# Recognition of a Bacterial Metallo-β-Lactamase Domain by a Helical Minibinder

The target was a bacterial protein containing a metallo-β-lactamase domain. Its site combined a short helix bearing aromatic and polar side chains with neighboring loops, one near the end of the chain.

Target sequence: MWQLPFENYTGELVFLQEGDFIEVGEDRLAVLLTPGHSPGSLSFYAEKEGFVIGGDVLFNGSVGRTDLPGGSFTTLFQSIQTKLFVLPDDTKVYSGHGPVTTIGFEKMNNPYVKLF

The starting binder had 94 residues: QELTKREIRRLFRFAERQFRRVIRRMEPGSPPYRKLKRLFERLLDVVRTSDDPAEIARALDEFFNFLFGYIREEARRAGGDGSDSSLADLLNEQ

This is the structural model for those sequences.
């Protein structure tokens, strides 16, 4: 069971775990535990709006680094396969400053985690 | 979160591809060359002989931790910032 602090829009720290929801503006985001970059790495999925915030997990053409203490590429691979690649293919992936991508594109093209 | 046989095959093929790409760019016989080769040979042995997914995962992670650390340091020396984007560029450029 992983409970990790998260700074919400008011600056408060809250503890989040798999299956929690947070409100960001009008969006309701499901919390997904996606370890591998760190044991507590999270992704946030807006099912209704069709996007996921992949943070330090999944990027366009890349993934989060796993070579720091607590990191594991095999764990990150499973997180992406079981938590992100199960989302609809047209789900947009935001990772911050990088280009927007989609789950479907990364399943076919991401050199770290593509299905084939 | 135990690796499946399908996941092991996928991860091993990725490891093998990256091993081949990286090892030929390294100075033969150098300390990092020898370590990468040893880690890959251990990984190959564990994948062939172990029925324990946790042992295989540890061997995979030992290999990937060294490989990605090496690639990141090479990216930094080539003028990159060592970010995850820089790592992907090195892996994709070939």
């Amino acid at each position: 069971m992983w409970q990790l602090p998260f700074e919400n829009y008011t600056g408060e720290l809250v503890f989040l775990q798999e299956g929690d929801f947070i409100e960001v503006g009008e969006d309701r985001l499901a919390v997904l535990l996606t370890p591998g970059h760190s044991p507590g790495s999270l992704s946030f999925y807006a099912e209704k709006e069709g996007f996921v915030i992949g943070g330090d997990v999944l990027f366009n053409g890349s993934v989060g680094r796993t070579d720091l203490p607590g990191g594991s590429f095999t764990t990150l691979f499973q997180s992406i396969q079981t938590k992100l690649f199960v989302l609809p293919d047209d789900t947009k992936v935001y990772s911050g400053h990088g280009p927007v991508t989609t789950i479907g594109f990364e399943k076919m093209n991401n050199p770290y985690v593509k299905l084939f | 979160q135990e690796l499946t046989k399908r996941e092991i095959r996928r991860l091993f093929r990725f490891a093998e591809r990256q091993f081949r790409r990286v090892i030929r760019r390294m100075e033969p016989g150098s300390p990092p060359y020898r370590k990468l080769k040893r880690l890959f040979e251990r990984l190959l042995d564990v994948v062939r002989t172990s029925d324990d997914p946790a042992e295989i995962a540890r061997a995979l992670d030992e290999f990937f931790n060294f490989l990605f650390g090496y690639i990141r340091e090479e990216a930094r020396r080539a003028g990159g910032d060592g970010s995850d984007s820089s790592l992907a560029d090195l892996l994709n450029e070939q």

All structures and binding outcomes described here were computational estimates, and none was measured.

On the target, the helix presented Phe73, Thr74, Phe77 and Gln78, while the flanking loops ran from Phe59 to Asp67 and from Pro111 to Phe116. The binder met this surface with its N-terminal loop and helices 1, 3 and 4. Each mutant was made from, and compared with, the template, meaning the best design up to that point.

## Helix 4 and the target's loops

Ala88→Asn was predicted to be harmless but no improvement, and the template was unchanged. In binder helix 4, the alanine had only grazed target Gly61 and Tyr112. Asparagine also reached target Ser62, just as lightly, so the added amide apparently found no firm partner.

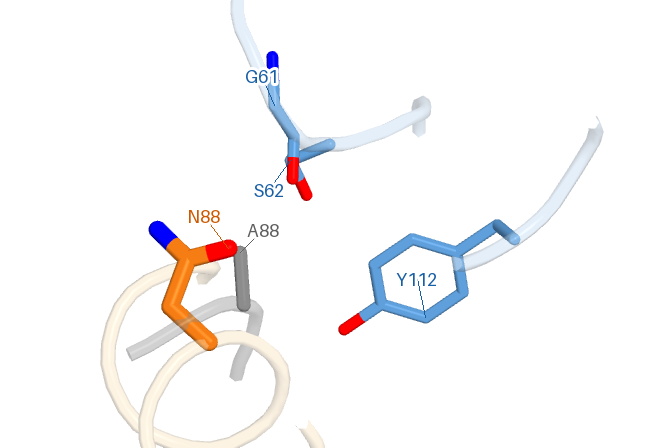
Ala88→Asn near target Gly61, Ser62 and Tyr112, with the old side chain gray, the new one orange and target residues blue, as in all the close-ups. In every panel, a dashed line is a polar contact in that particular model; the text follows the consensus of the predictions, so the two can differ.

## The surface around target Phe73 and Thr74

Leu60→Phe was predicted to destabilize the complex severely and was discarded. The leucine, in binder helix 3, had rested against target Thr74, whereas the mutant could not be placed on the target with confidence. Both side chains are hydrophobic, which suggested a problem of shape: a broad, rigid ring may not fit where a branched chain did.

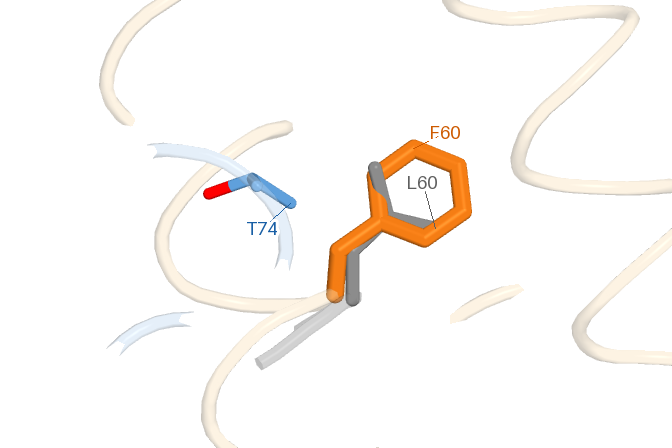
Leu60→Phe beside target Thr74.

Leu11→Tyr was expected to hurt badly, and the template stood. From helix 1, the leucine had packed against target Phe73, Thr74 and Phe77. With tyrosine, no reliable binding geometry emerged. Aromatic neighbors might seem to invite another ring, but its bulk and hydroxyl group probably could not be accommodated.

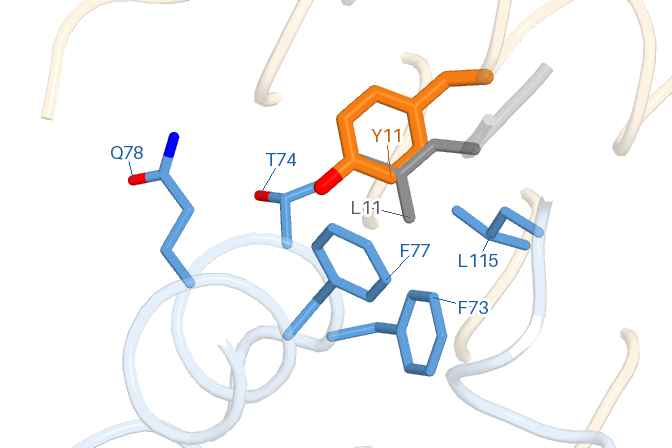
Leu11→Tyr among target Phe73, Thr74, Phe77, Gln78 and Leu115.

Leu11→Glu was predicted to bind far more weakly and was also rejected. The leucine's contacts with the same target patch again gave way to an uncertain placement. Glutamate is close to leucine in size, but burying a carboxylate against phenyl rings costs hydration without supplying a countercharge. The position seemed to require both modest size and nonpolar character.

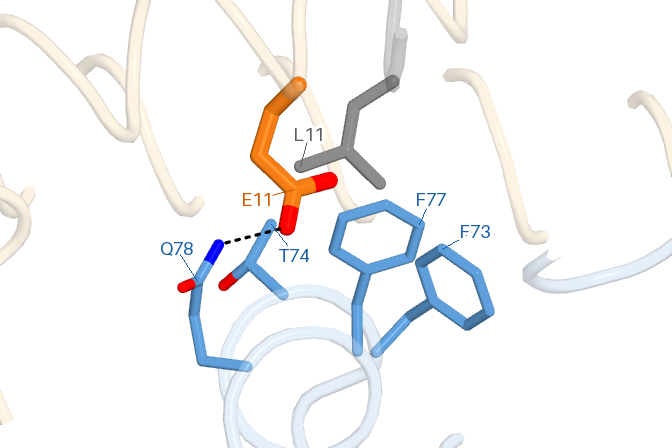
Leu11→Glu facing target Phe73, Thr74, Phe77 and Gln78.

Phe68→Met was predicted to be harmful, so phenylalanine stayed. Either residue, projecting from helix 3, touched target Phe73 and Tyr112, although in the mutant binder Arg10 lost its packing against target Phe77. A flexible thioether presumably filled the space between the aromatic residues less well than a flat ring.

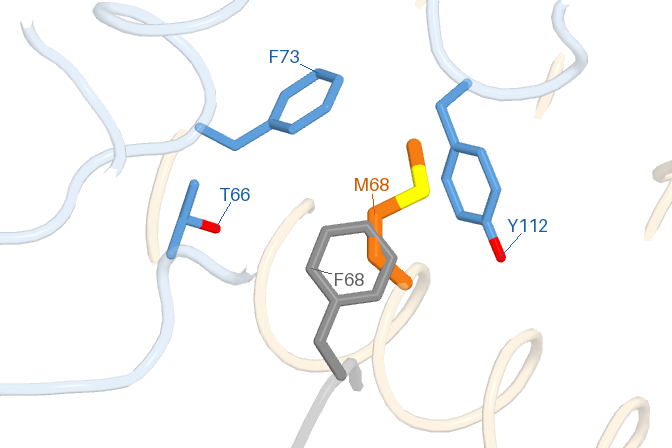
Phe68→Met with target Thr66, Phe73 and Tyr112.

## The rim of the interface

Glu2→Lys + Leu91→Met was predicted to weaken binding and was not retained. Binder residue 2 kept its hydrogen bond to target Gln78, as a backbone interaction can when the side chain changes. Met91, in helix 4, lay on target Tyr112 as the leucine had. The binder shifted, however, and its Asn92 left target Pro111. The loss could not be assigned to either replacement alone.

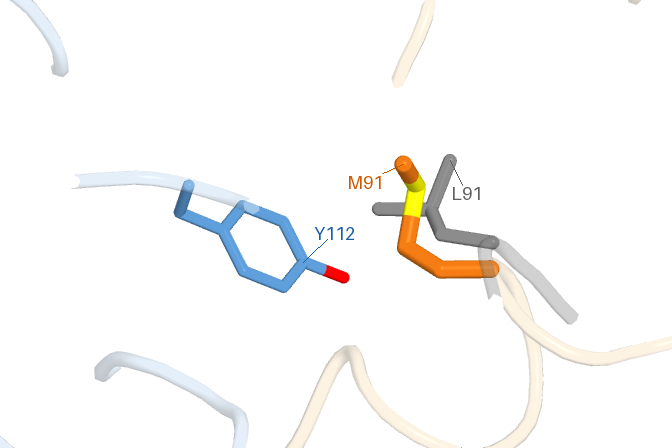
Leu91→Met against target Tyr112.

Ala88→His was predicted to stabilize the complex, and this mutant became the template. Where alanine had brushed target Gly61 and Tyr112, histidine brushed target Asn60, Gly61 and Ser62. Its ring may have complemented the loop better than alanine or asparagine, but such faint contacts did not explain the gain.

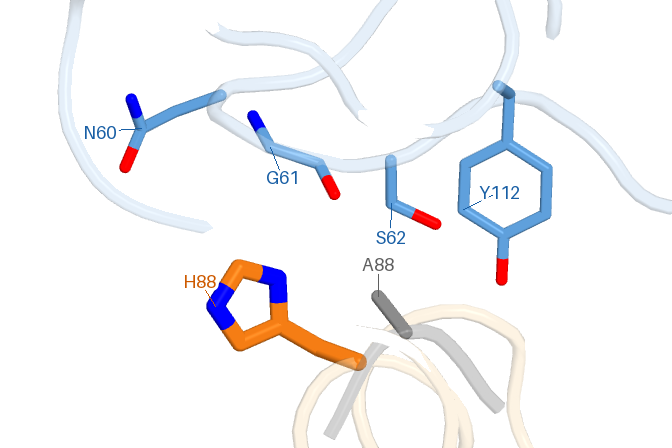
Ala88→His near target Asn60, Gly61, Ser62 and Tyr112.

## The faces of helices 1 and 3

For Glu2→Asp + Asp61→Tyr, the prediction was much weaker binding, and the pair was dropped. Binder Asp61, in helix 3, had hydrogen-bonded to target Ser72 and Thr74 and to the backbone of Phe73 and Thr74. A small carboxylate suits such a spot, where hydroxyls and backbone NH groups gather at the start of a helix.

The mutant docked differently, with Tyr61 on target Ile53, Gly54 and Gly55, and the backbone bond of binder residue 2 moved from target Gln78 to Tyr94. Loss of the Asp61 network was the likelier cause, though it was not tested separately.

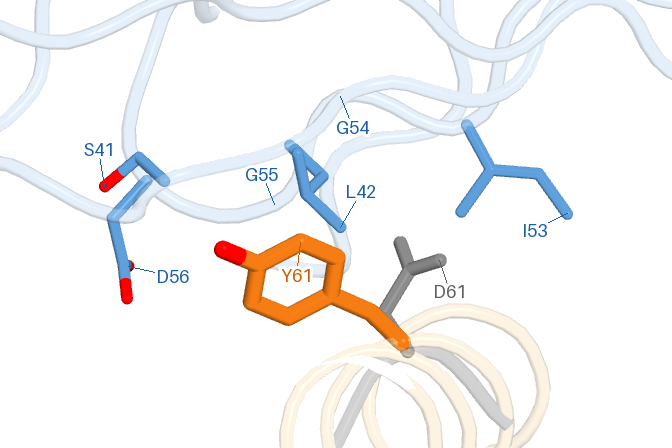
Asp61→Tyr with target Ser41, Leu42 and Ile53 through Asp56, the old binder laid onto the new pose.

Glu7→Tyr + Arg10→Gln was expected to hurt greatly and was set aside. In helix 1, Glu7 had packed on target Phe77 and Gln78 and hydrogen-bonded to the latter. Arg10 had leaned on target Phe77 while bonding to the backbone of Tyr112 and Lys114. The mutant had no convincing placement, and with both polar attachments altered, their contributions could not be separated.

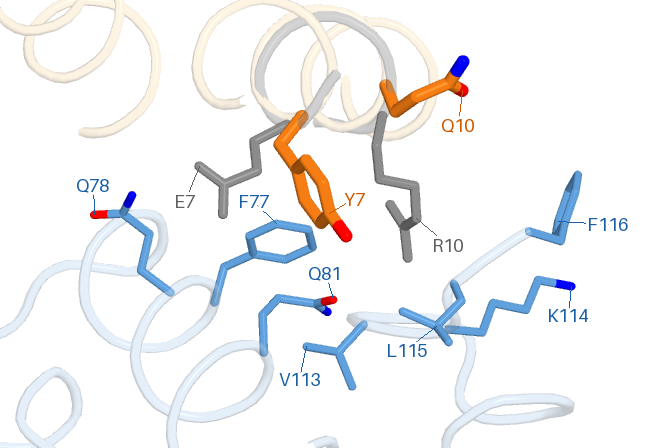
Glu7→Tyr + Arg10→Gln laid onto the template's pose, near target Phe77, Gln78, Gln81 and Val113 through Phe116.

Leu3→Lys + Leu11→Asn was predicted to be very harmful, leaving the template in place. Leu3, in the binder's N-terminal loop, had covered target Thr74 and Gln78, adjoining the patch under binder Leu11. With both leucines made polar, the binding mode became uncertain. This agreed with the earlier replacements at position 11, but left the separate importance of Leu3 unresolved.

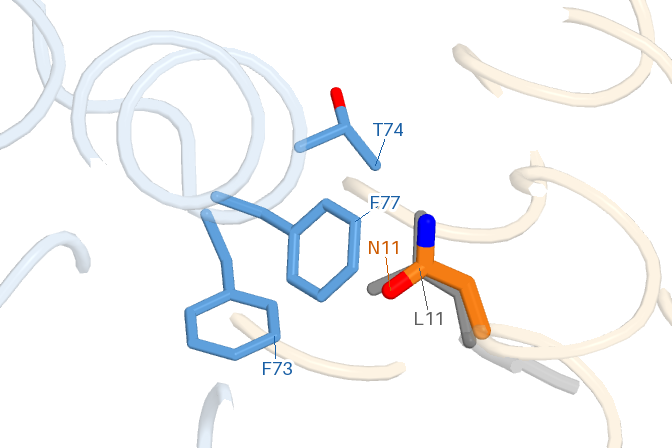
Leu11→Asn laid onto the template's pose, beside target Phe73, Thr74 and Phe77.

## Around target Tyr112 and the adjoining helix

Phe64→Tyr + Leu87→Ala was predicted to bind more tightly and was adopted as the template. Tyr64, in helix 3, preserved the phenylalanine's packing on target Phe73. Leu87, in helix 4, had made only glancing contact with target Tyr112, and alanine made no consistent contact, but binder His88 now packed on that tyrosine. Trimming residue 87 may have let its neighbor settle closer, although the new hydroxyl at residue 64 could also have contributed.

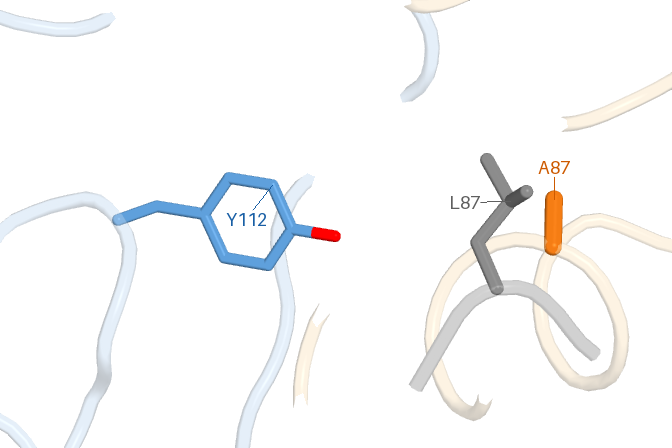
Leu87→Ala near target Tyr112.

Glu7→Tyr + Ala57→Leu was predicted to destabilize the complex greatly and went no further. Tyr7 still touched target Phe77 and reached Gln81 and Thr82, but gave up the glutamate's hydrogen bond and packing with Gln78. In helix 3, Leu57 pressed on target Thr74, which alanine had scarcely reached.

Meanwhile, binder Glu2 lost its backbone bond to target Gln78, and binder Leu3 left Thr74 and Gln78. The larger side chains seemed to have gained their contacts by crowding out the N-terminal loop.

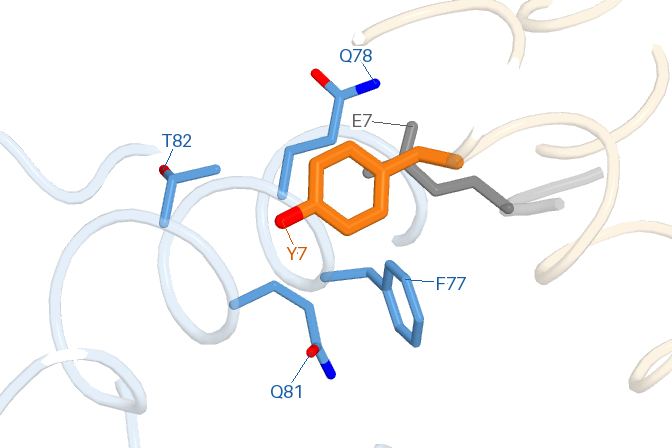
Glu7→Tyr with target Phe77, Gln78, Gln81 and Thr82.

Arg17→Gly + Leu60→Lys was expected to hurt severely and was rejected. Binder Arg17 had no persistent target contact, while Leu60 had packed on target Thr74. No trustworthy complex was obtained for the mutant. Lysine would bring charge into a site that apparently favored compact nonpolar packing, and glycine could have loosened helix 1, so either might have been responsible.

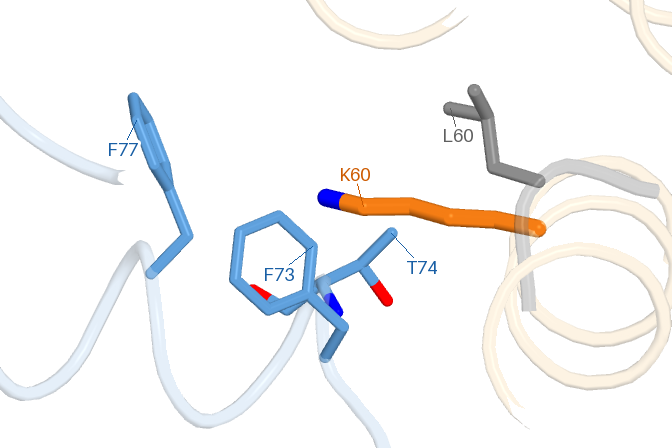
Leu60→Lys laid onto the template's pose, near target Phe73, Thr74 and Phe77.

Arg10→Gln + Phe14→Leu was predicted to be helpful and became the template. Gln10 traded the arginine's contact with target Phe77 and bonds to the backbone of Tyr112 and Lys114 for packing on Leu115. Leu14, also in helix 1, kept the phenylalanine's contact with target Phe73 but not with Tyr112.

The binder shifted, allowing its Arg17 to hydrogen-bond to the backbone of target Lys114 and Phe116, and its Gln18 to that of Pro111. Binder Arg72 also escaped a close like-charge approach to target Arg65. These gains apparently outweighed the lost packing of binder Glu7 on target Phe77 and binder His88 on target Ser62.

The smaller side chains may together have let helix 1 reseat along the loop. Because Gln10 was tolerated here, Tyr7 became the stronger suspect in their earlier pairing.

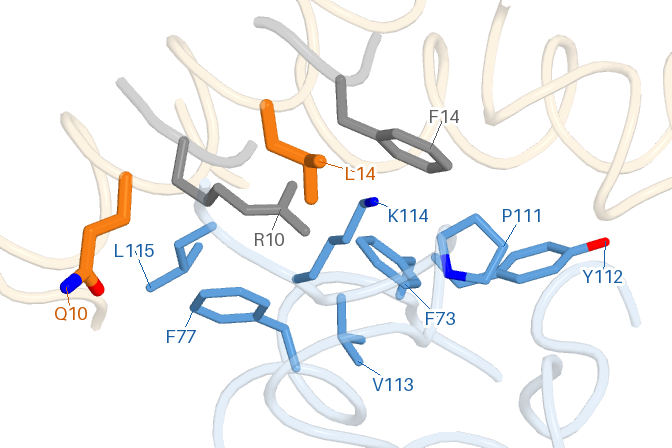
Arg10→Gln + Phe14→Leu among target Phe73, Phe77 and Pro111 through Leu115.

## Polar contacts along the target helix

Glu7→Asn + Asp61→His was predicted to bind far more weakly and was discarded. Glu7 had bonded to target Gln78, and Asp61 to the segment from Ser72 to Thr74. The mutant docked in another way, with Asn7 bonded to target Asp27. His61 bonded to the backbone of target Leu42 and packed on Phe44, Ile53, Gly54 and Gly55. Both mutants lacking Asp61 thus abandoned the original pose, suggesting an anchoring role, although each carried a second replacement.

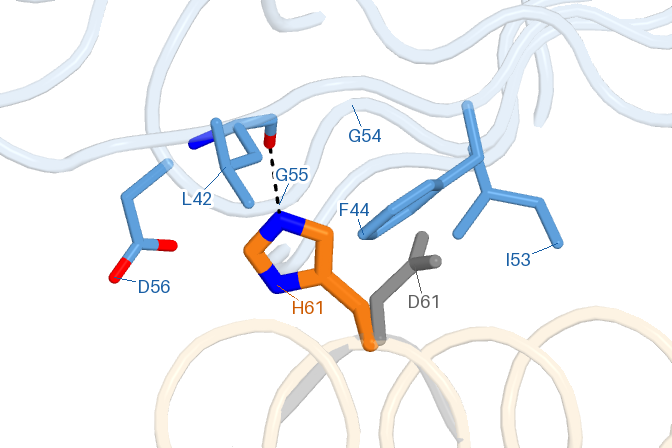
Asp61→His with target Leu42, Phe44 and Ile53 through Asp56, the old binder laid onto the new pose.

Gln1→Ser + Lys37→Arg was predicted to leave binding about the same, and the template was kept. Ser1 retained the glutamine's backbone bond to target Gln78 and added a side-chain hydrogen bond to it. Binder residue 37, in helix 2, had no lasting target contact in either form. A bond at a flexible chain end may offer little over bonding to water.

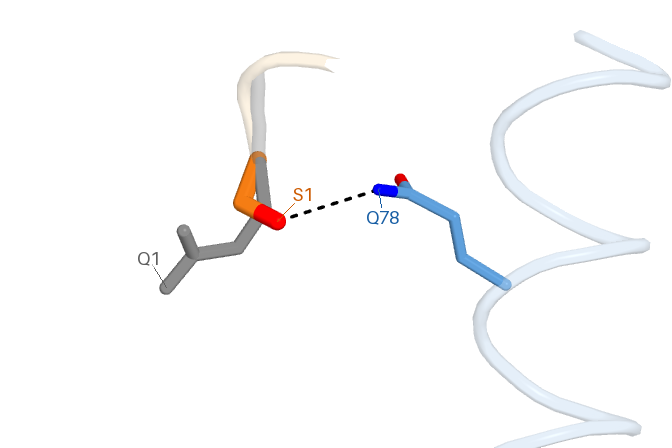
Gln1→Ser beside target Gln78.

## The assembled interface

The best design carried Arg10→Gln + Phe14→Leu + Phe64→Tyr + Leu87→Ala + Ala88→His. It was predicted to bind far more tightly than the starting binder, and its interface was modelled with confidence.

Final sequence: QELTKREIRQLFRLAERQFRRVIRRMEPGSPPYRKLKRLFERLLDVVRTSDDPAEIARALDEFYNFLFGYIREEARRAGGDGSDSSAHDLLNEQ

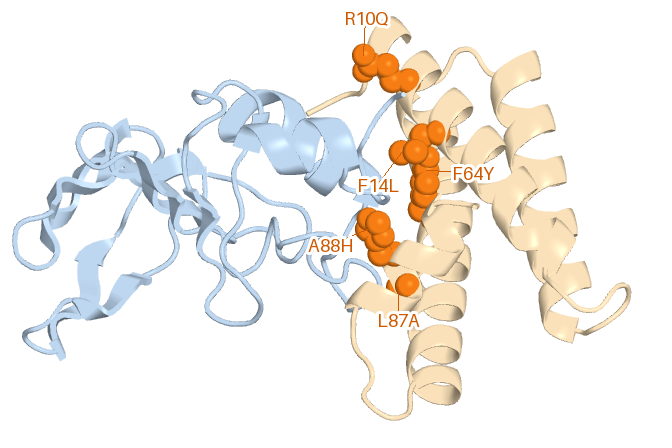
The whole final complex, with the target pale blue, the binder pale orange and side chains that differ from the start shown as orange spheres.

The predictions favored a closely fitted hydrophobic center over target Phe73, Thr74 and Phe77. This meant leucines at binder positions 11 and 60 and aromatic rings at 64 and 68, supported by Leu3 and Leu14. Polar groups appeared to fix the orientation, with binder Asp61 at the start of the target helix and Glu7 at target Gln78.

Along the target's C-terminal loop, the favored design used binder Arg17 and Gln18 as hydrogen-bond donors to the backbone, with Gln10 against target Leu115. In helix 4, a small residue at 87 accompanied Leu91, which covered target Pro111 and Tyr112, and His88, which finally packed on Pro111 and bonded to the backbone of target Asn109.

The predictions disfavored larger rings or charges at binder positions 11 and 60, and methionine in place of the ring at 68. On the evidence of paired replacements, they also argued against giving up Asp61 or Glu7 and against adding bulk beside the binder's N-terminal loop.